The starting design is an antibody Fv that lies across a mostly helical face of 5-carboxymethyl-2-hydroxymuconate isomerase from Vibrionaceae. All structures and binding effects here come from computation, not measurement.

Target: MPNLVMEYSDALEGRLNIHSVLQDMHQIMIDSELFECNSIRSRTLRTHLWLIGESEDQHNFIHVSIELLEGRNNEQKKALSESIFQLLVDQASWVGSLSVNVREMDKECFHKQCNL

Starting design: VH: QVQLQQSDAELVKPGASVKISCKASGYDFEFSIIHWVKQKPEQGLEWIGYIWIAFDVFKYNEKFKGKATLTADKSSSTAYMQLNSLTSEDSAVYFCKMATSIYWGQGTTLTVSS VL: DIVMTQSQKFMSTSLGNRVSVTCKASQNIYERIAWFQQKPGQSPKTLIYSAYIRVSGVPDRFTGSGSGTDFTLTINNVQSEDLAEYFCQQDNISPQTFGGGTKLEIK

Structure prediction before any mutation:
């Protein structure tokens, strides 16, 4: 079960279509065919207060974290992170800080219930 | 700086096959999605499908399953669309484009003639 | 499939005027709509995506608005180079679908 979380500085609202960006990232997760479609969870975290490097200029950020169960190889994880990053570059290259990270979850430590 | 260069116009006979190319430059081809679109003057624009090389994923509009076959070559940064069993209904301009990008290829005119 | 309807196929206006090109989706597409400009003999050019996000380099006299099913491309202070056909496109539900187009003529 993958979790995608898009953290962003709230000053981006209106300058980016946050919902559409999330939908695009969610579709990338689906189209990767690495996951069962109903297992994919994507959400945003709106950040009101943030600091980036030296605080003299107000910069914005987007940070995407993807958690997935172990079992994917490094090429698959790299392709996923690079594809998400390319989407961010295409739509938000003017944003001061863009980053994407993929992390594995331990199967023995993961539990879920789905009533969809 | 991103460019999508398509192959030249084609004149072909009914029943033949054709392979249209779309070469990308100035972009990370592997991690982007390439879409294909058909345009006929009186019938507007139709989405054919896309290819995503990084995951070996292909998606087709149901109308074009069996008609179109999408492939790509990472080493040349080139996407391909093969159209099979051509009829006059396949005469159109075909575009490639990036999924989330403003970049369209210049178009490839296909004429299927007697 | 989602039907995208551009009810006006032709529009005529004068330089400096404001025009609005409309597009209606057969069901909710949130803000998953793009607007394209196509000049005669050329490939389409994306003007607006995600309903209101202007592509870099597109003049600010082009604006997009709407949500759900009803969408508008507004062209303020129309210029002679705006002679083109304008299409909407949704990508909320596969297959992606296009409006039938609106041809803008400048008197």
């Amino acid at each position: 079960m993958p979790n995608l979380v898009m953290e962003y500085s709230d000053a981006l609202e209106g300058r980016l279509n946050i919902h559409s960006v999330l939908q695009d990232m969610h579709q990338i997760m689906i189209d990767s065919e690495l996951f069962e479609c109903n297992s994919i969870r994507s959400r945003t975290l709106r950040t009101h207060l943030w600091l980036i490097g030296e605080s003299e200029d107000q910069h914005n950020f987007i940070h995407v974290s993807i958690e997935l169960l172990e079992g994917r190889n490094n090429e698959q994880k790299k392709a996923l992170s690079e594809s998400i990053f390319q989407l961010l570059v295409d739509q938000a290259s003017w944003v001061g800080s863009l980053s994407v990270n993929v992390r594995e979850m331990d199967k023995e430590c993961f539990h879920k219930q789905c009533n969809l | 700086q991103v460019q999508l260069q398509q192959s030249d116009a084609e004149l072909v006979k009914p029943g033949a096959s054709v392979k249209i190319s779309c070469k990308a430059s100035g972009y990370d081809f592997e991690f982007s999605i390439i879409h294909w679109v058909k345009q006929k003057p009186e019938q507007g624009l139709e989405w054919i499908g896309y290819i995503w090389i990084a995951f070996d994923v292909f998606k087709y509009n149901e109308k074009f399953k069996g008609k179109a076959t999408l492939t790509a070559d990472k080493s040349s940064s080139t996407a391909y669309m093969q159209l099979n069993s051509l009829t006059s209904e396949d005469s159109a301009v075909y575009f490639c484009k990036m999924a989330t990008s403003i970049y369209w290829g210049q178009g490839t005119t296909l004429t299927v003639s007697s | 499939d989602i039907v995208m309807t551009q009810s006006q196929k032709f529009m005529s206006t004068s330089l400096g005027n404001r025009v609005s090109v409309t597009c209606k989706a057969s069901q909710n597409i949130y803000e998953r709509i793009a607007w394209f400009q196509q000049k005669p003999g050329q490939s389409p050019k994306t003007l607006i995506y995600s309903a209101y996000i202007r592509v870099s380099g597109v003049p600010d006299r082009f604006t997009g608005s709407g949500s759900g099913t009803d969408f508008t491309l507004t062209i303020n202070n129309v210029q002679s180079e705006d002679l083109a056909e304008y299409f909407c496109q949704q990508d909320n539900i596969s297959p992606q679908t296009f409006g039938g187009g609106t041809k803008l003529e400048i008197k």

Binder residues are marked HC (heavy chain) or LC (light chain), and unmarked residues are the target's. Numbering is sequential along each chain.

HC Trp52 and HC Phe55 cover a largely hydrophobic patch around Ile28, Leu34, Ala79 and Leu80, while HC Tyr27 and HC Thr100 hydrogen-bond to Asp90. The light chain follows the stretch from Gly14 to Asp24, where LC Arg32 forms a salt bridge.

Trial 1. Would you rate HC Phe31 to Tyr with LC Tyr52 to Trp as positive, negative or null for affinity?

Prediction: Positive, most likely. HC Tyr31 rests on Ala79 and Glu82 as the phenylalanine does, while LC Trp52 adds Arg15 and Leu16 to its predecessor's contacts with Gly14 and Asn17. The broader ring may explain the gain, though neither substitution is tested alone. This becomes the working design.

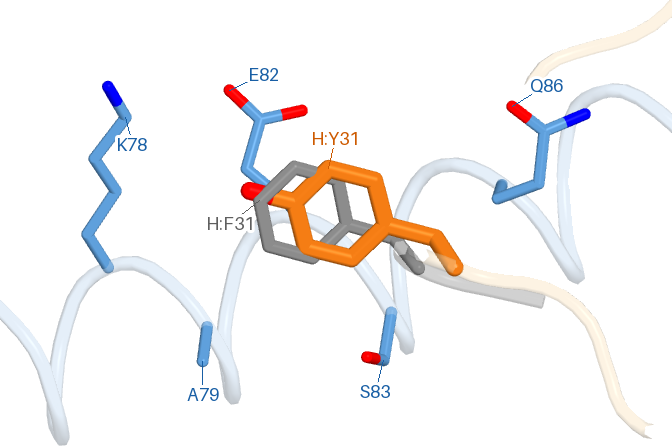
HC Phe31 to Tyr near Ala79, Glu82 and Gln86, with the old side chain gray, the new one orange and target residues blue. Throughout, dashed lines are the polar contacts of just the one model drawn; the description keeps to bonds found in a majority of the models.

Trial 2. Say we introduce HC Tyr31 to Leu, LC Arg32 to Asn and LC Ile53 to Met. Gain, loss or no real change in binding?

Prediction: A large loss. The variant cannot be placed reliably, so its contacts are unknown. In the working design, LC Arg32 pairs with Asp24, lies against Gln23 and hydrogen-bonds to the Ser20 backbone. Short, neutral asparagine probably cannot do all this, although the other substitutions may contribute.

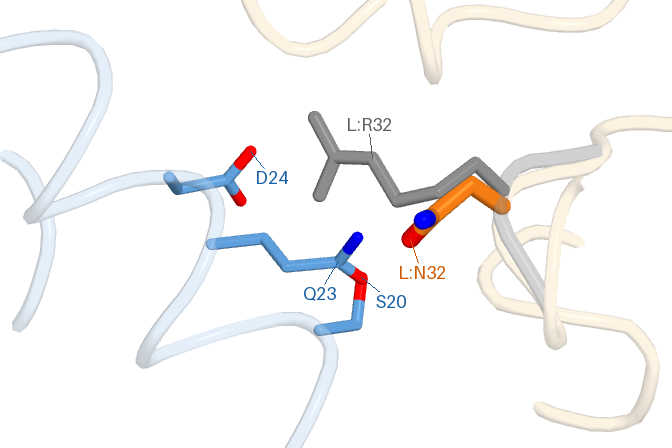
LC Arg32 to Asn, overlaid on the earlier pose, beside Ser20, Gln23 and Asp24.

Trial 3. True or false: combining HC Phe55 to Leu, LC Glu31 to Tyr and LC Arg32 to Gln strengthens binding?

Prediction: False; binding gets much weaker. No dependable structure emerges. The substitutions remove the charge facing Asp24, the carboxylate bonded to Asn17 and the ring covering Ala79 and Leu80, and any of these could matter.

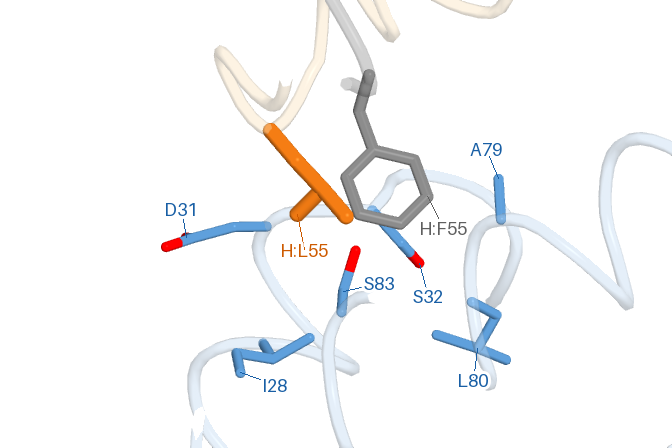
HC Phe55 to Leu among Ile28, Ser32, Ala79, Leu80 and Ser83.

Trial 4. What verdict would you give LC Tyr30 to His?

Prediction: Unfavourable; binding goes down. Tyrosine lies against His19, whereas histidine only grazes His19 and Gln23. The smaller ring seems to give up packing without gaining anything in return.

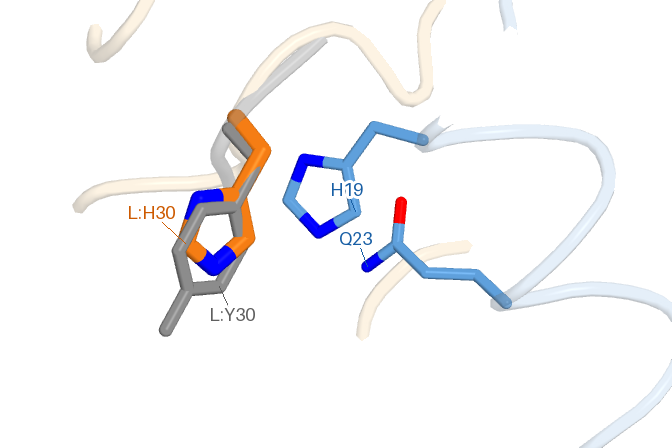
LC Tyr30 to His beside His19 and Gln23.

Trial 5. With HC Val57 to Thr, does the binder become less sticky toward the target?

Prediction: No, it becomes stickier. Threonine keeps valine's branched shape and its contact with Glu33, and adds a hydrogen bond to the Asp31 backbone, the likely source of the gain. Nearby, HC Trp52 also gains a bond to Asp31. The substitution is kept.

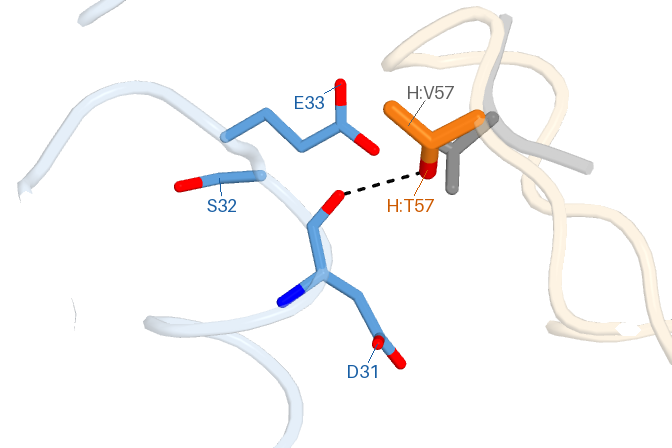
HC Val57 to Thr beside Asp31, Ser32 and Glu33.

Trial 6. Is HC Trp52 to Phe with LC Asn92 to Leu positive, negative or null for affinity?

Prediction: Positive, most likely. HC Phe52 retains contact with Ile28, Asp31 and Ser83 and adds Ser32, but loses tryptophan's hydrogen bond to Asp31. LC position 92 only brushes Gln23 before and after. The contacts offer no clear explanation, and both substitutions are carried forward.

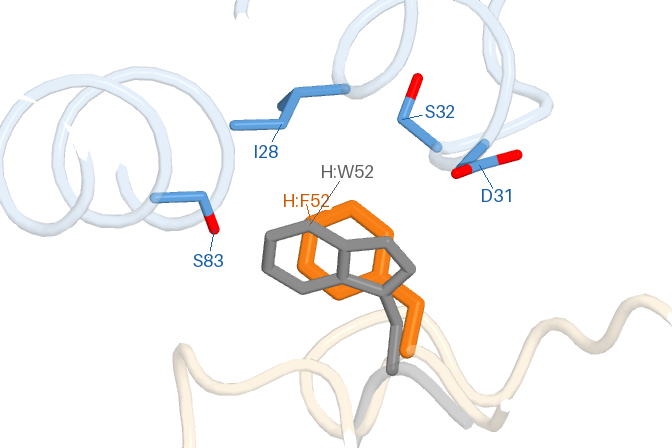
HC Trp52 to Phe among Ile28, Asp31, Ser32 and Ser83.

Trial 7. Suppose we change HC Phe52 to Lys. Gain, loss or no real change in binding?

Prediction: Loss. Lysine still touches Ile28 and forms a salt bridge with Asp31, but lets go of Ser32 and Ser83. Elsewhere, HC Thr100 loses its bond to Asp90. The ion pair probably does not repay the cost of removing a ring and partly burying a charge.

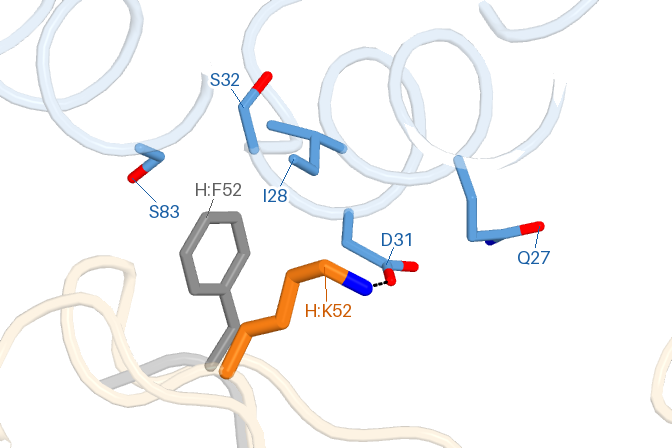
HC Phe52 to Lys among Ile28, Asp31, Ser32 and Ser83.

Trial 8. True or false: combining HC Tyr31 to Ser, LC Arg32 to Gln and LC Ser50 to Thr strengthens binding?

Prediction: False; binding weakens sharply. The new contacts are uncertain. Serine removes the ring over Ala79 and Glu82, and threonine might disturb the bonds from LC Ser50 to Asn17 and Ser20. As in trials 2 and 3, LC Arg32 is lost, which implicates its salt bridge without isolating it.

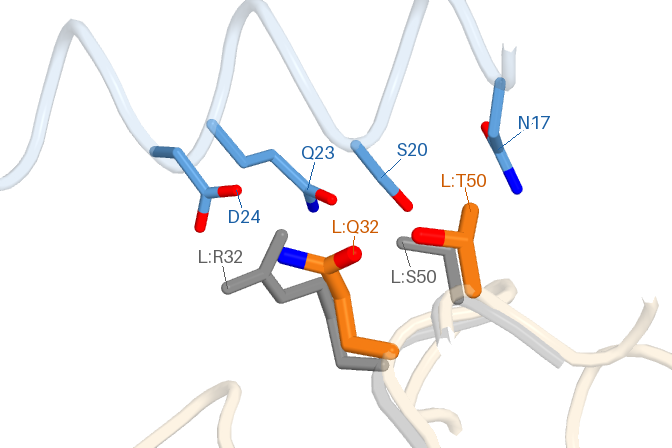
LC Arg32 to Gln and LC Ser50 to Thr, overlaid on the earlier pose, near Asn17, Ser20, Gln23 and Asp24.

Trial 9. What is your verdict on HC Asp28 to Tyr with LC Tyr30 to Asp?

Prediction: Neutral; binding is flat. HC Tyr28 settles against Gln86, which the aspartate hardly reaches. LC Asp30 keeps the His19 contact and hydrogen-bonds to Gln23, so a ring may be dispensable there, or the two effects may cancel. Neither is kept.

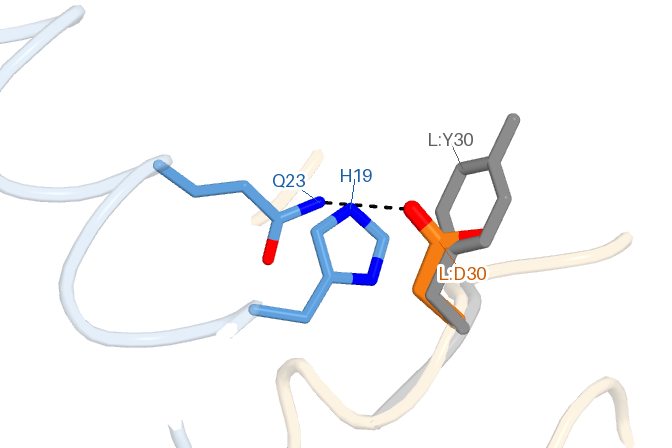
LC Tyr30 to Asp beside His19 and Gln23.

Trial 10. With HC Ile33 to Tyr, HC Ala54 to Pro and HC Thr100 to Pro, does the binder become less sticky?

Prediction: No, it becomes stickier. Where isoleucine scarcely meets Asp31, the longer HC Tyr33 hydrogen-bonds to it and lies against Ile28. HC Pro100 touches Leu87 and Asp90; threonine's bond to Asp90 goes, but the HC Ser101 backbone supplies one. HC position 54 still only skims Ala79 and Ser83. The prolines may also stiffen their loops, so credit cannot be divided. All three join the working design.

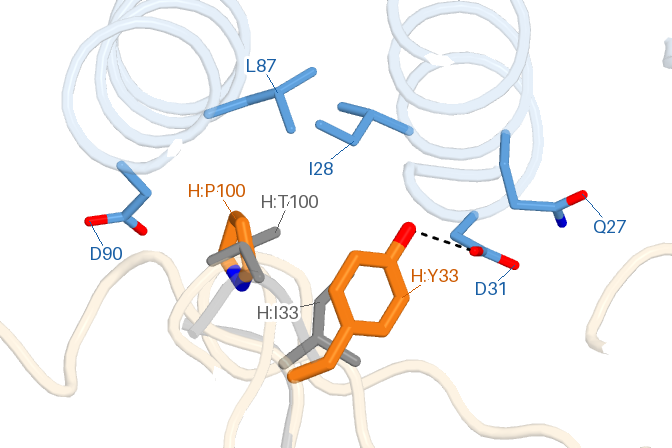
HC Thr100 to Pro and HC Ile33 to Tyr with Ile28, Asp31, Leu87 and Asp90.

Trial 11. Would you rate HC Tyr27 to Arg with LC Glu31 to Met as positive, negative or null for affinity?

Prediction: Null, most likely. Arginine gives up tyrosine's bonds to Gln86 and Asp90, and methionine gives up glutamate's bond to Asn17. An extra bond from HC Ser101 to Asp90 may compensate, but the contacts do not fully explain the tolerance. The working design stands.

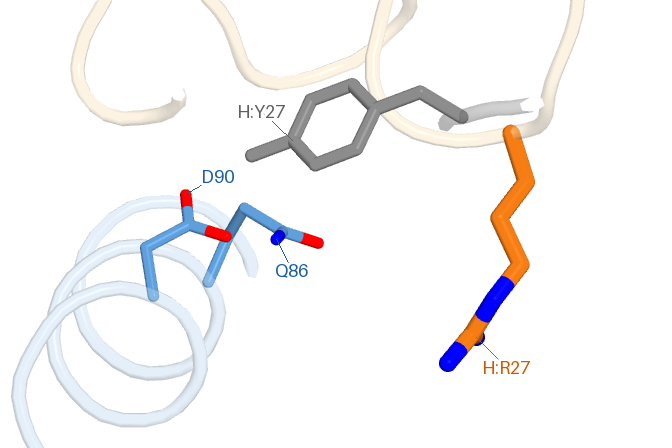
HC Tyr27 to Arg near Gln86 and Asp90.

Trial 12. Say we introduce HC Tyr27 to Gly and HC Phe55 to Trp. Gain, loss or no real change in binding?

Prediction: Loss. Tryptophan keeps phenylalanine's contacts and adds Ser83. Glycine abandons Gln86 and Asp90, and the HC Ser101 backbone releases Asp90. Since trial 11 tolerates losing HC Tyr27, glycine's flexibility or tryptophan's bulk may be responsible.

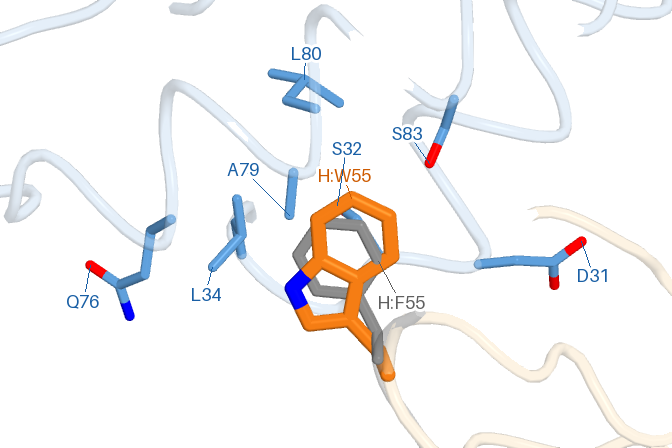
HC Phe55 to Trp among Ser32, Leu34, Ala79, Leu80 and Ser83.

Trial 13. True or false: HC Tyr27 to Leu with HC Tyr31 to Glu strengthens binding?

Prediction: False; binding gets far weaker. No trustworthy placement is found. In the working design, HC Tyr31 lies on Glu82 and Gln86. Losing that ring is a plausible cause, perhaps worsened by repulsion from Glu82, though leucine also lacks the hydrogen-bonding hydroxyl of HC Tyr27.

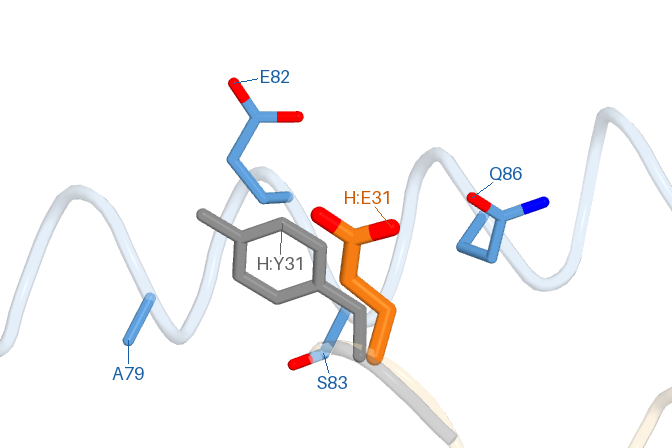
HC Tyr31 to Glu, overlaid on the earlier pose, near Ala79, Glu82 and Gln86.

Trial 14. What verdict would you give LC Tyr49 to Phe?

Prediction: Neutral; binding is flat. Either ring at this framework position rests against Gln91, suggesting that the hydroxyl adds little. Tyrosine stays.

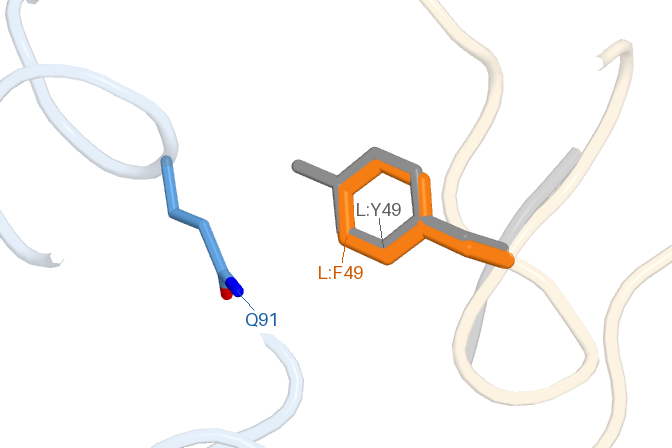
LC Tyr49 to Phe beside Gln91.

Trial 15. With HC Tyr31 to Asp, HC Ser101 to Met and LC Tyr49 to Leu, does the binder become less sticky?

Prediction: Yes, far less sticky. The complex is too uncertain to interpret, and contacts with Asp90 or Gln91 could suffer. Still, Leu, Ser, Glu and now Asp at HC position 31 all accompany large predicted losses. This suggests that an aromatic ring matters there, although none of those substitutions comes alone.

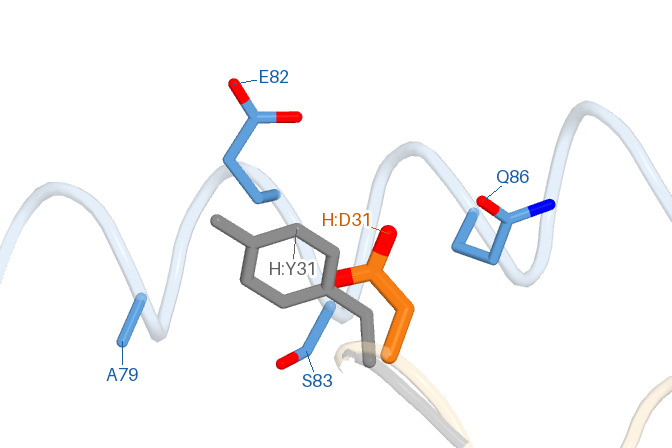
HC Tyr31 to Asp, overlaid on the earlier pose, near Ala79, Glu82 and Gln86.

Trial 16. Is LC Ile33 to Leu positive, negative or null for affinity?

Prediction: Null, most likely. Neither side chain makes lasting contact with the target, and the two are alike in size and hydrophobicity. Isoleucine stays.

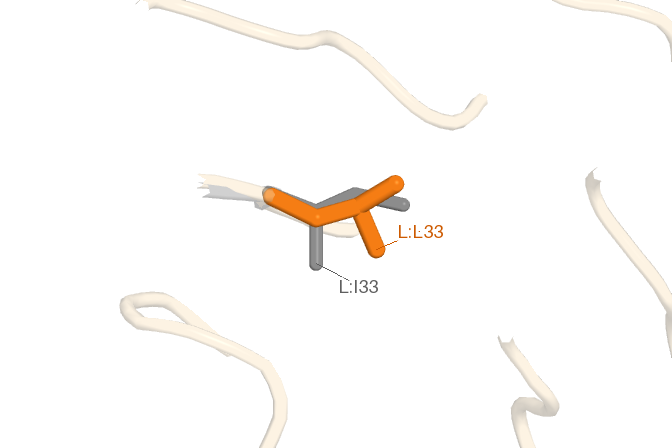
LC Ile33 to Leu, with no target residue close enough to draw.

Trial 17. Suppose we change LC Tyr49 to Lys and LC Ser50 to Gln. Gain, loss or no real change in binding?

Prediction: No real change. Lysine surrenders the ring's packing against Gln91, while LC Gln50 keeps the backbone bond to Asn17, touches Ser20 and hydrogen-bonds to Gln91. HC Tyr27 and HC Ser101 lose their bonds to Asp90. Gains and losses appear to balance, and neither substitution is kept.

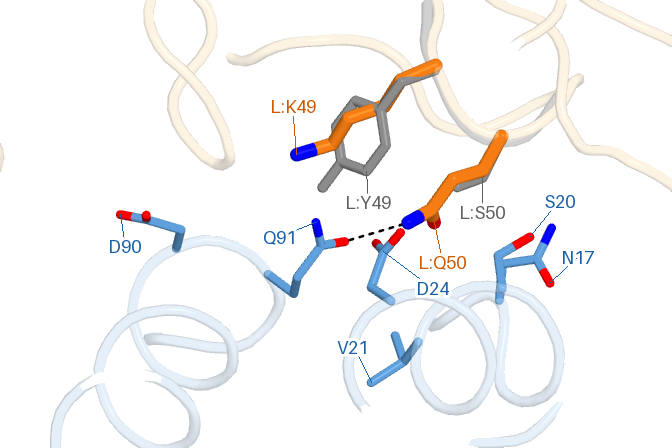
LC Ser50 to Gln and LC Tyr49 to Lys near Asn17, Ser20, Asp90 and Gln91.

The best design overall is the working design from trial 10, which also carries the substitutions of trials 1, 5 and 6. It is predicted to bind far better than the start, with a confidently modelled interface.

Final design: VH: QVQLQQSDAELVKPGASVKISCKASGYDFEYSYIHWVKQKPEQGLEWIGYIFIPFDTFKYNEKFKGKATLTADKSSSTAYMQLNSLTSEDSAVYFCKMAPSIYWGQGTTLTVSS VL: DIVMTQSQKFMSTSLGNRVSVTCKASQNIYERIAWFQQKPGQSPKTLIYSAWIRVSGVPDRFTGSGSGTDFTLTINNVQSEDLAEYFCQQDLISPQTFGGGTKLEIK

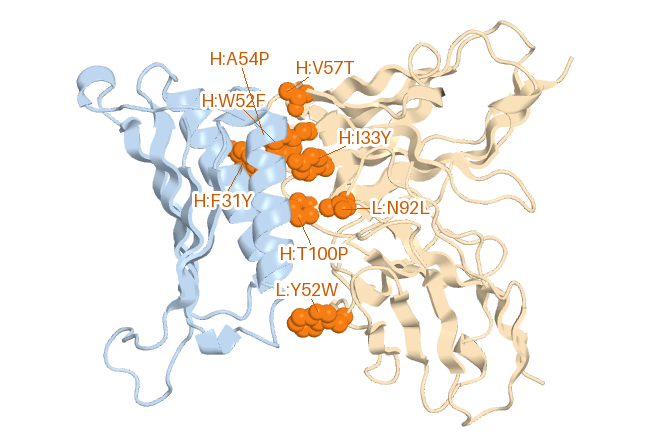
The final complex, with the target pale blue, the binder pale orange and side chains that differ from the start as orange spheres.

On the heavy chain, the predictions favour aromatic rings against the helices and neutral hydrogen-bond donors around Asp31. HC Tyr31 covers Glu82 and Gln86, HC Phe52 covers Ile28, and HC Phe55 covers Leu34, Ala79 and Leu80. HC Tyr33, HC Tyr50 and HC Thr57 bond to Asp31, with HC Thr57 the only gain shown by a lone substitution. HC Pro100 rests on Leu87, next to a backbone bond to Asp90.

On the light chain, they favour a long, positive side chain at LC position 32 facing Asp24, a broad ring at LC position 52 over Gly14 to Asn17, and a residue at LC position 30 that stays against His19. LC positions 33 and 49 tolerate conservative changes.

The predictions argue against lysine at HC position 52, histidine at LC position 30, and HC Gly27 combined with HC Trp55. Above all, they favour keeping LC Arg32 and the ring at HC position 31, since every combination with a large computed loss removes at least one of them.